# Mutating a nanobody against a sigma-70 region 2 domain protein

The binder covers a mostly helical surface on an RNA polymerase sigma-70 region 2 domain-containing protein from Segetibacter aerophilus. Acidic side chains lie among nonpolar ones there, offering both charge pairing and hydrophobic packing.

Target sequence: MTKSKIMRSSVEEDLLKVLLNNPSDGITELYDVYASVIYGSILKTVNDTDKASDILLEVFKEFIARVKAAQIGEETIFFCLYKIAQRIK

Starting nanobody: QVQLVESGGGLVRPGGSLRLSCAASGSTSSIKAMGWYRQAPGKQRELVARIFRLGSTVYADSVKGRFTISRDNAKNAVYLQMNSLKPEDTAVYYCNAFVPLGGNRDYWGQGTQVTVSS

All structures are models, and effects on binding are predicted from those models rather than measured. Numbering is sequential along each chain, not by an antibody scheme. Each step mutates the template, the best design so far, and is judged against it. Mutated residues belong to the binder, and the partners they touch belong to the target.

## Step 1

Asparagine goes in place of Arg50, lysine in place of Arg53 and leucine in place of Gly55, all in the binder's CDR2 loop. The arginines form salt bridges with target Asp14 and Asp32, respectively, and the glycine backbone hydrogen-bonds to Glu29.

Predicted binding is much weaker. Asn50 only hydrogen-bonds to Asp14, Lys53 hardly reaches Asp32, and Leu55 keeps the backbone bond. Losing the salt bridges is the likely cost.

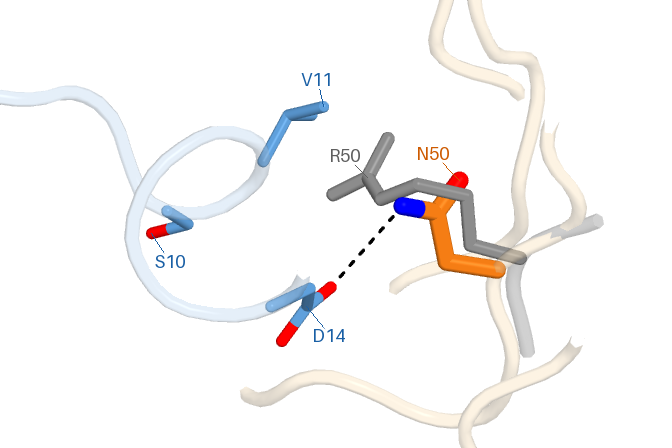
Asparagine replaces Arg50 near target Ser10, Val11 and Asp14, with the old side chain gray, the new one orange and target residues blue. The close-ups each come from a single predicted structure, whose polar contacts are dashed; the text counts only contacts that most of the models share.

## Step 2

Methionine goes in place of Leu54, which rests against target Thr28, Glu29 and Asp32.

The mutation is expected to enhance affinity, and the variant becomes the template. Its contacts are the same, so they do not explain the gain.

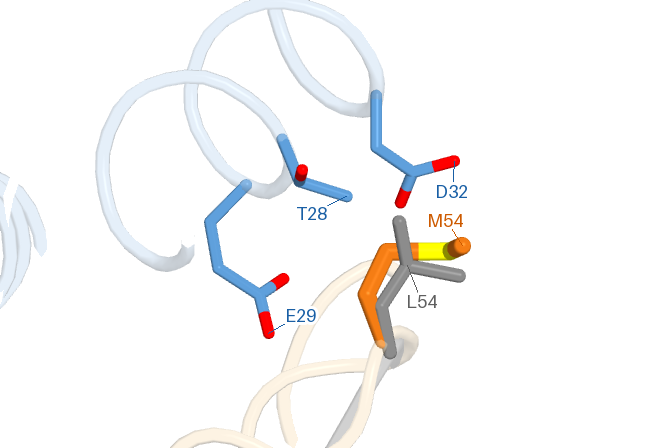
Methionine replaces Leu54 beside target Thr28, Glu29 and Asp32.

## Step 3

This step puts leucine in place of Met54, valine in place of Pro100 and glutamate in place of Asp106. In CDR3, Pro100 packs against target Val33, and Asp106 grazes Val11.

The set is predicted to be tolerated, without displacing the template. Leu54 keeps methionine's partners, Val100 moves to target Tyr34 and Val37, and Glu106 stays peripheral. One nonpolar contact may simply substitute for another.

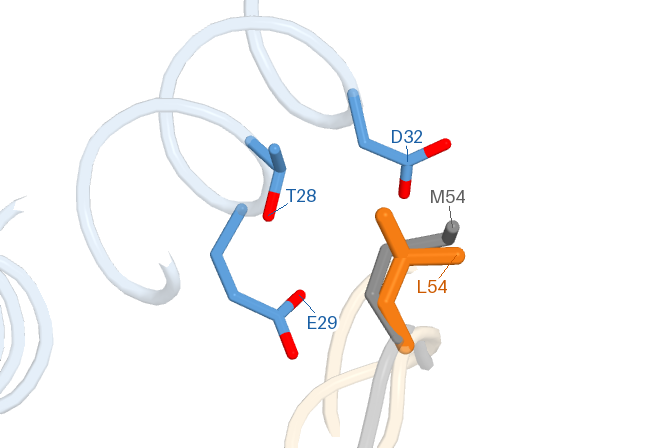
Leucine replaces Met54 beside target Thr28, Glu29 and Asp32.

## Step 4

Proline goes in place of Gly102, which has no lasting contact with the target.

Predicted binding is essentially unchanged, and the template stays. Proline also finds no partner, so stiffening this spot alone seems to offer little.

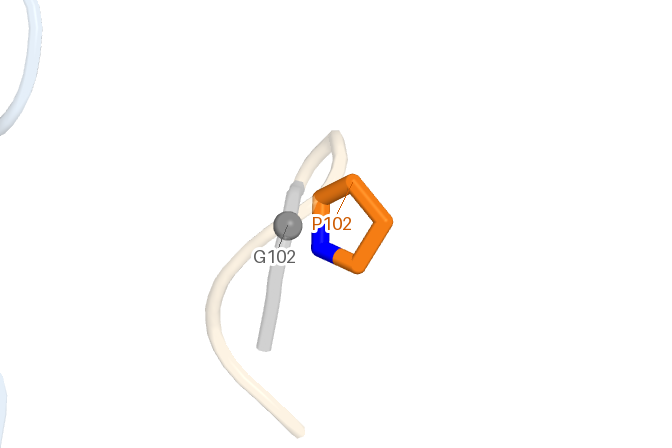
Proline replaces Gly102, with no target residue close enough to draw.

## Step 5

The mutations are lysine in place of Arg53, asparagine in place of Gly55 and arginine in place of Ser56. Arg53 pairs with target Asp32, while the other two hydrogen-bond to Glu29.

The variant underperforms badly in silico. The binder shifts, positions 53 and 55 lose contact, and Arg56 takes over Asp32. That new salt bridge apparently cannot make up for the lost bonds to Glu29.

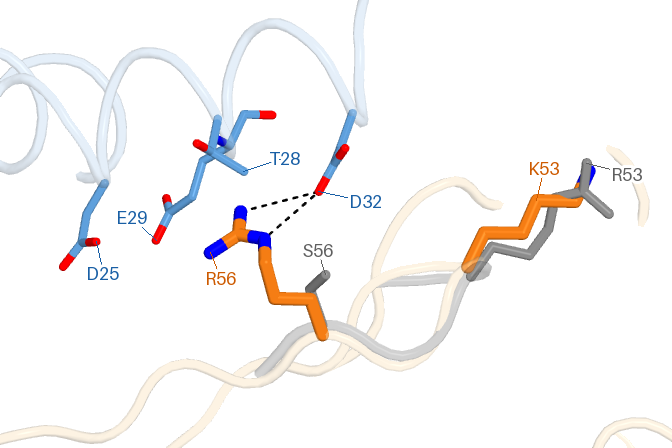
Arg56 and Lys53 appear near target Asp25, Thr28, Glu29 and Asp32, with the old binder laid onto the new pose.

## Step 6

CDR3 receives glycine in place of Leu101, proline in place of Gly102 and isoleucine in place of Gly103. None of these positions holds steady contact in the template.

The combination is predicted to be advantageous and becomes the template. Pro102 now packs against target Phe78, Gly101 brushes it, and Ile103 stays free. Binder Pro100 gains target Tyr34. Since proline alone changed little, its neighbors probably help reshape the loop.

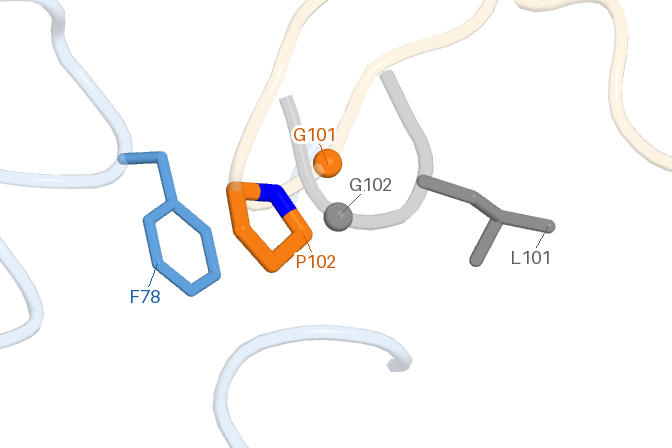
Gly101 and Pro102 appear near target Phe78, with the old binder laid onto the new pose.

## Step 7

Tryptophan goes in place of Phe52, isoleucine in place of Gly101 and histidine in place of Asn104. Phe52 covers target Val11, Asp14, Leu15 and Glu29, Gly101 skims Phe78, and Asn104 hydrogen-bonds to Glu12.

These mutations are expected to reduce affinity sharply. Trp52 keeps the same partners and Ile101 reaches target Val37, but His104 loses Glu12. The missing bond and the added bulk are both plausible causes.

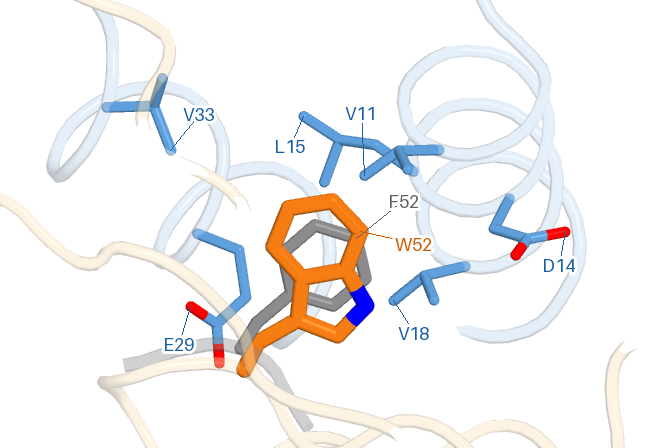
Tryptophan replaces Phe52 among target Val11, Asp14, Leu15, Val18, Glu29 and Val33.

## Step 8

Glutamate goes in place of Pro102, which lies against target Phe78.

The two designs perform alike in silico, and proline is retained. Glutamate also packs against Phe78, suggesting that this contact does not require the proline ring.

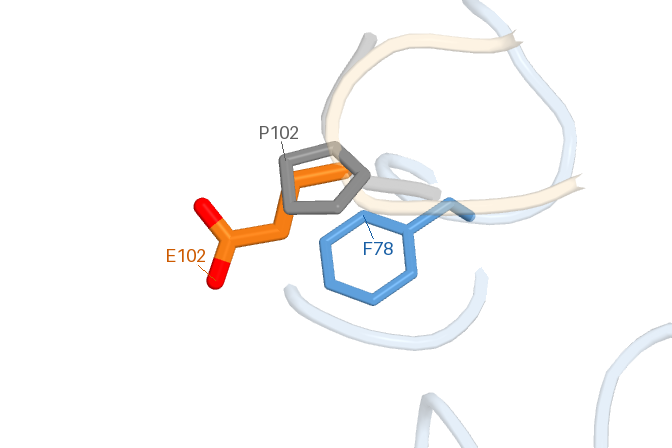
Glutamate replaces Pro102 beside target Phe78.

## Step 9

Arginine goes in place of Ser56, which touches target Val18 and hydrogen-bonds to Glu29 through both backbone and side chain.

Predicted binding is weaker. Arginine trades those bonds for a salt bridge to Glu29, and the binder's Arg50 and Arg53 lose some packing. Despite its complementary charge, it is probably too large to sit well here.

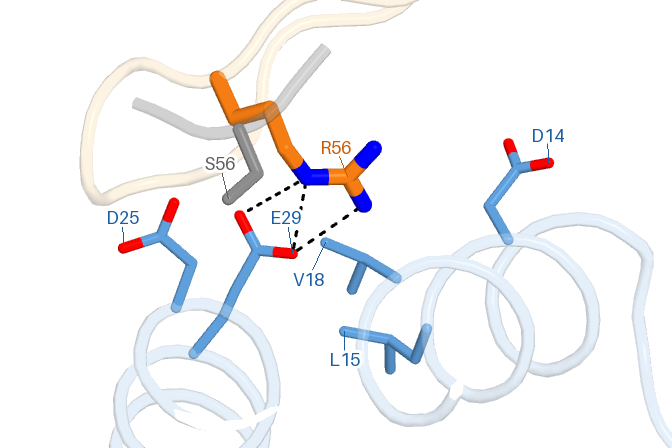
Arginine replaces Ser56 near target Asp14, Leu15, Val18, Asp25 and Glu29.

## Step 10

This step places histidine at Phe52, valine at Pro100 and arginine at Gly101. The old residues meet the target around Leu15, at Val33 and Tyr34, and lightly at Phe78, respectively.

The set is predicted to be severely damaging. Modelling finds no reliable binding arrangement, so contacts cannot be assigned. A polar ring may suit the Leu15 patch poorly, but that is conjecture.

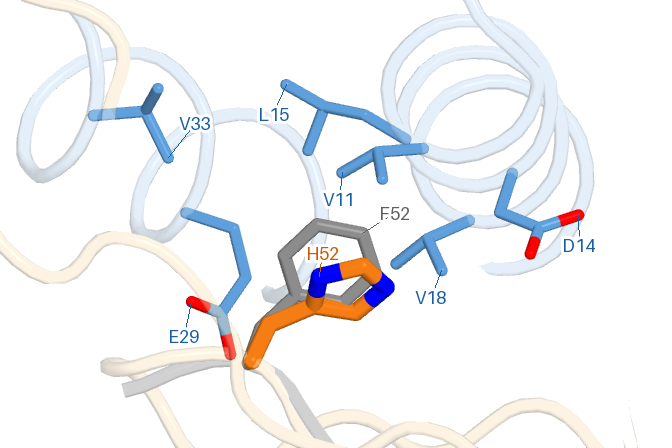
His52, laid onto the earlier pose, appears near target Val11, Asp14, Leu15, Val18, Glu29 and Val33.

## Step 11

Valine goes in place of Ala33 in CDR1, leucine in place of Met54 and glutamate in place of Asp106. Ala33 and Asp106 only graze target Val11, while Met54 lies against Thr28, Glu29 and Asp32.

This variant outperforms the template in silico and succeeds it. Binder Val33 now packs against target Val11, Leu54 keeps methionine's contacts, and Glu106 remains marginal. Better filling beside Val11 is a plausible reason, although valine is never tested alone.

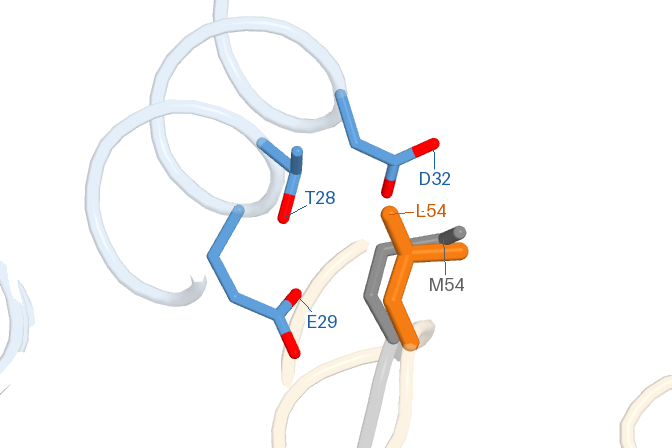
Leucine replaces Met54 against target Thr28, Glu29 and Asp32.

## Step 12

The mutations are lysine in place of Arg50, valine in place of Ser56 and aspartate in place of Asn104. The old residues bond to target Ser10 and Asp14, to Glu29, and to Glu12, respectively.

Together they are expected to reduce affinity. Lys50 preserves arginine's contacts, while Val56 adds packing but loses the side-chain hydrogen bond. Asp104 brings a negative charge close to Glu12, and repulsion probably contributes.

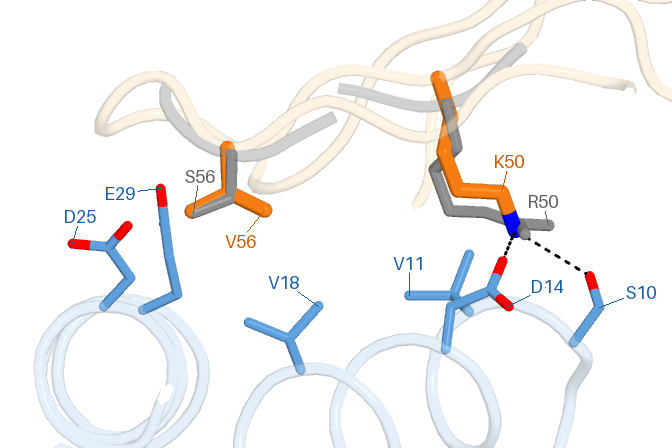
Lys50 and Val56 appear near target Ser10, Val11, Asp14, Val18, Asp25 and Glu29.

## Step 13

Asparagine goes in place of Gly101, which lies at the fringe of target Phe78.

The mutation is predicted to be damaging. Asparagine touches Phe78 just as lightly, so contacts offer no explanation. The loop may prefer a backbone shape that glycine adopts more easily.

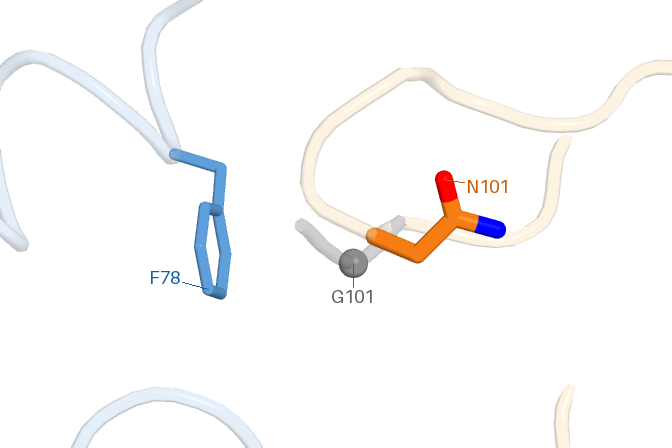
Asparagine replaces Gly101 near target Phe78.

## Step 14

Valine goes in place of Arg53, threonine in place of Val58 and leucine in place of Pro100. These residues touch target Asp32, Asp14, and Val33 with Tyr34, respectively.

Predicted binding is far weaker. Thr58 adds a hydrogen bond to Asp14, and Leu100 exchanges Tyr34 for Val11 and Glu12. Val53 cannot form a salt bridge, a likely cost even though binder Lys32 now pairs with target Asp32.

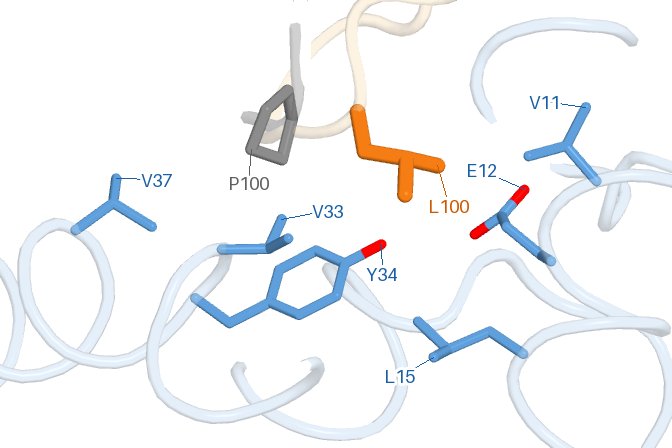
Leucine replaces Pro100 among target Val11, Glu12, Leu15, Val33, Tyr34 and Val37.

## Step 15

This step puts lysine in place of Gly55, alanine in place of Ser56 and leucine in place of Glu106. The first two hydrogen-bond to target Glu29, and Glu106 skims Ser9 and Val11.

Predicted affinity holds about level, and the template stays. Leu106 remains peripheral. Both backbone bonds to Glu29 survive, suggesting that they matter more than the serine hydroxyl.

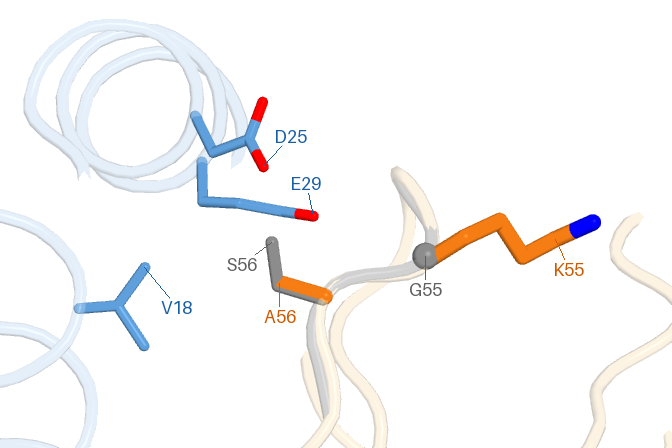
Ala56 and Lys55 appear near target Val18, Asp25 and Glu29.

## Step 16

Alanine goes in place of Arg53, proline in place of Leu54 and aspartate in place of Gly101. Arg53 pairs with target Asp32, the Leu54 backbone bonds to Glu29, and Gly101 brushes Phe78.

The variant underperforms by a wide margin in silico. Asp101 still only brushes Phe78, the salt bridge disappears, and positions 54 and 55 lose their bonds to Glu29. Proline has no amide hydrogen to donate, which probably compounds the loss.

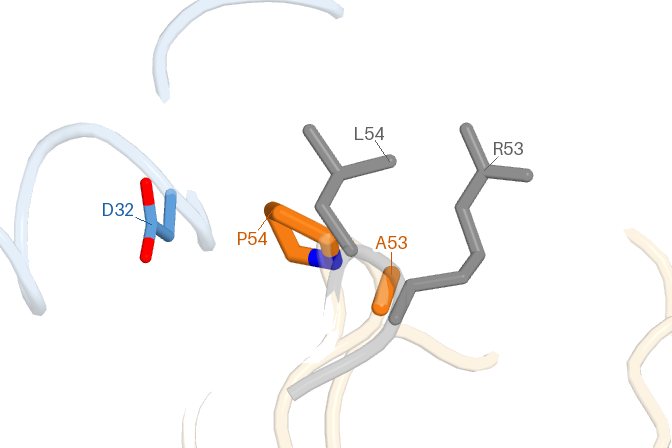
Pro54 and Ala53 appear near target Asp32, with the old binder laid onto the new pose.

## Step 17

The mutations are leucine in place of Arg50, tyrosine in place of Phe52 and asparagine in place of Pro100. Arg50 pairs with target Asp14, Phe52 covers Asp14, Leu15 and Glu29, and Pro100 meets Val33 and Tyr34.

A large drop in affinity is expected. Asn100 keeps its partners, but Leu50 scarcely reaches Asp14 and Tyr52 leaves Leu15. Charge pairing and nonpolar packing probably suffer together.

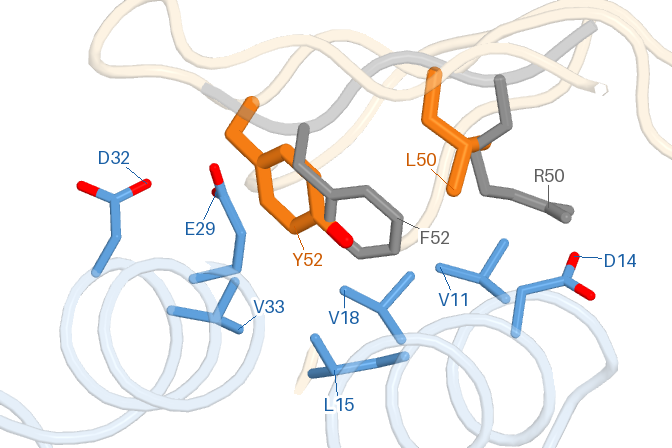
Tyr52 and Leu50 appear near target Val11, Asp14, Leu15, Val18, Glu29, Asp32 and Val33.

## Step 18

Phenylalanine goes in place of Lys32, alanine in place of binder Val33 and aspartate in place of Pro102. The old residues pack against target Val33, Val11 and Phe78, respectively.

The combination is predicted to be highly damaging. Phe32 gains Leu15 and Glu29, and Asp102 keeps Phe78, but Ala33 retreats from Val11. That gap may contribute, as may the loss of positive charge near an acidic surface.

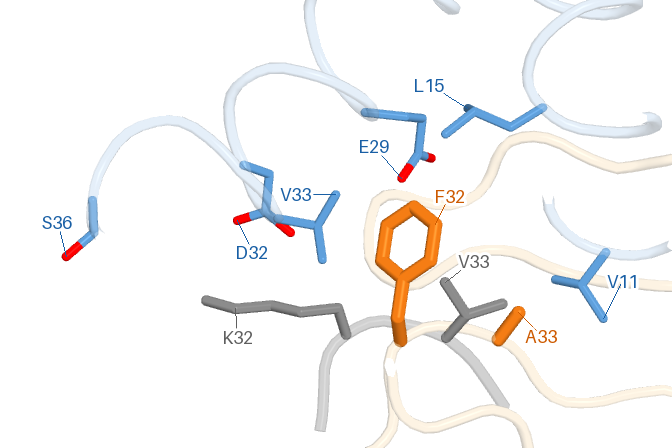
Phe32 and Ala33 appear near target Val11, Leu15, Glu29, Asp32, Val33 and Ser36.

## Step 19

Tyrosine goes in place of Pro102, asparagine in place of Ile103 and proline in place of Arg105. Of these, only Pro102 steadily touches the target, at Phe78.

Predicted binding is weaker. Tyr102 keeps Phe78 and the other two stay free, so the contacts leave this result unexplained.

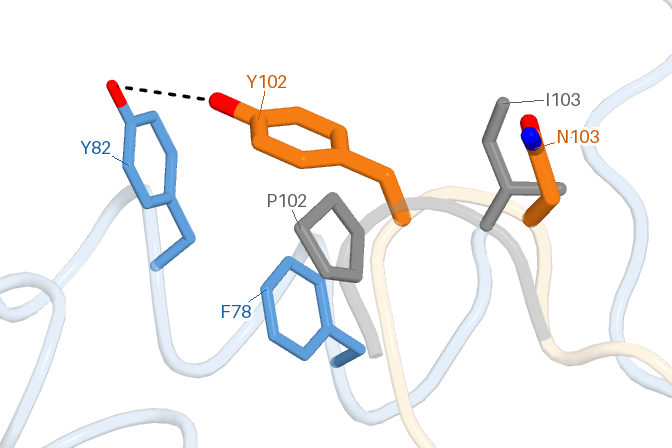
Tyr102 and Asn103 appear near target Phe78 and Tyr82.

## The resulting design

The best design is the template from step 11, which carries Val33, Gly101, Pro102, Ile103 and Glu106 as its changes from the start. Its interface is modelled with confidence, and its predicted binding is much stronger than that of the starting nanobody.

Final nanobody: QVQLVESGGGLVRPGGSLRLSCAASGSTSSIKVMGWYRQAPGKQRELVARIFRLGSTVYADSVKGRFTISRDNAKNAVYLQMNSLKPEDTAVYYCNAFVPGPINREYWGQGTQVTVSS

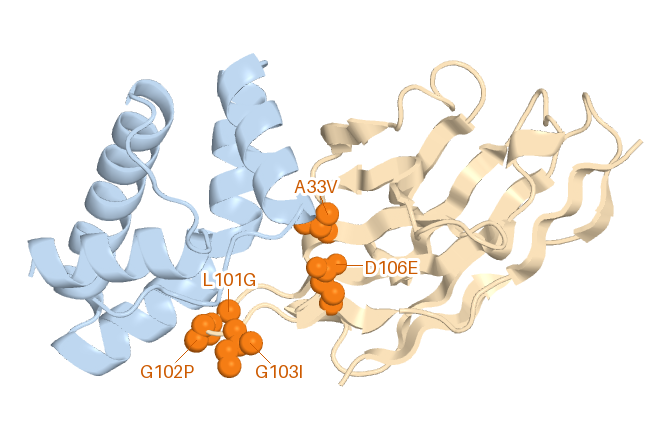
The final complex shows the target in pale blue, the binder in pale orange and the side chains that differ from the start as orange spheres.

## What the target wants

The predictions favor a CDR2 that matches the target's acidic residues. Binder Arg50 pairs with Asp14 and Arg53 with Asp32, while the backbone of positions 54 to 56 bonds to Glu29. They also favor phenylalanine at 52 against target Leu15, leucine or methionine at 54, and a small residue at 56. Every variant replacing Arg50, Phe52 or Arg53 fares worse in silico, though always with other mutations present.

Around this core, the favored binder has valine at 33 against target Val11, proline at 100 against target Val33 and Tyr34, and glycine at 101. Proline or glutamate at 102 can cover Phe78, and asparagine at 104 hydrogen-bonds to Glu12.

The predictions argue against arginine at 56 and asparagine at 101, each tested alone. Less directly, they discourage proline at 54, a negative charge facing target Glu12, and new contacts gained at the expense of the existing salt bridges and backbone bonds.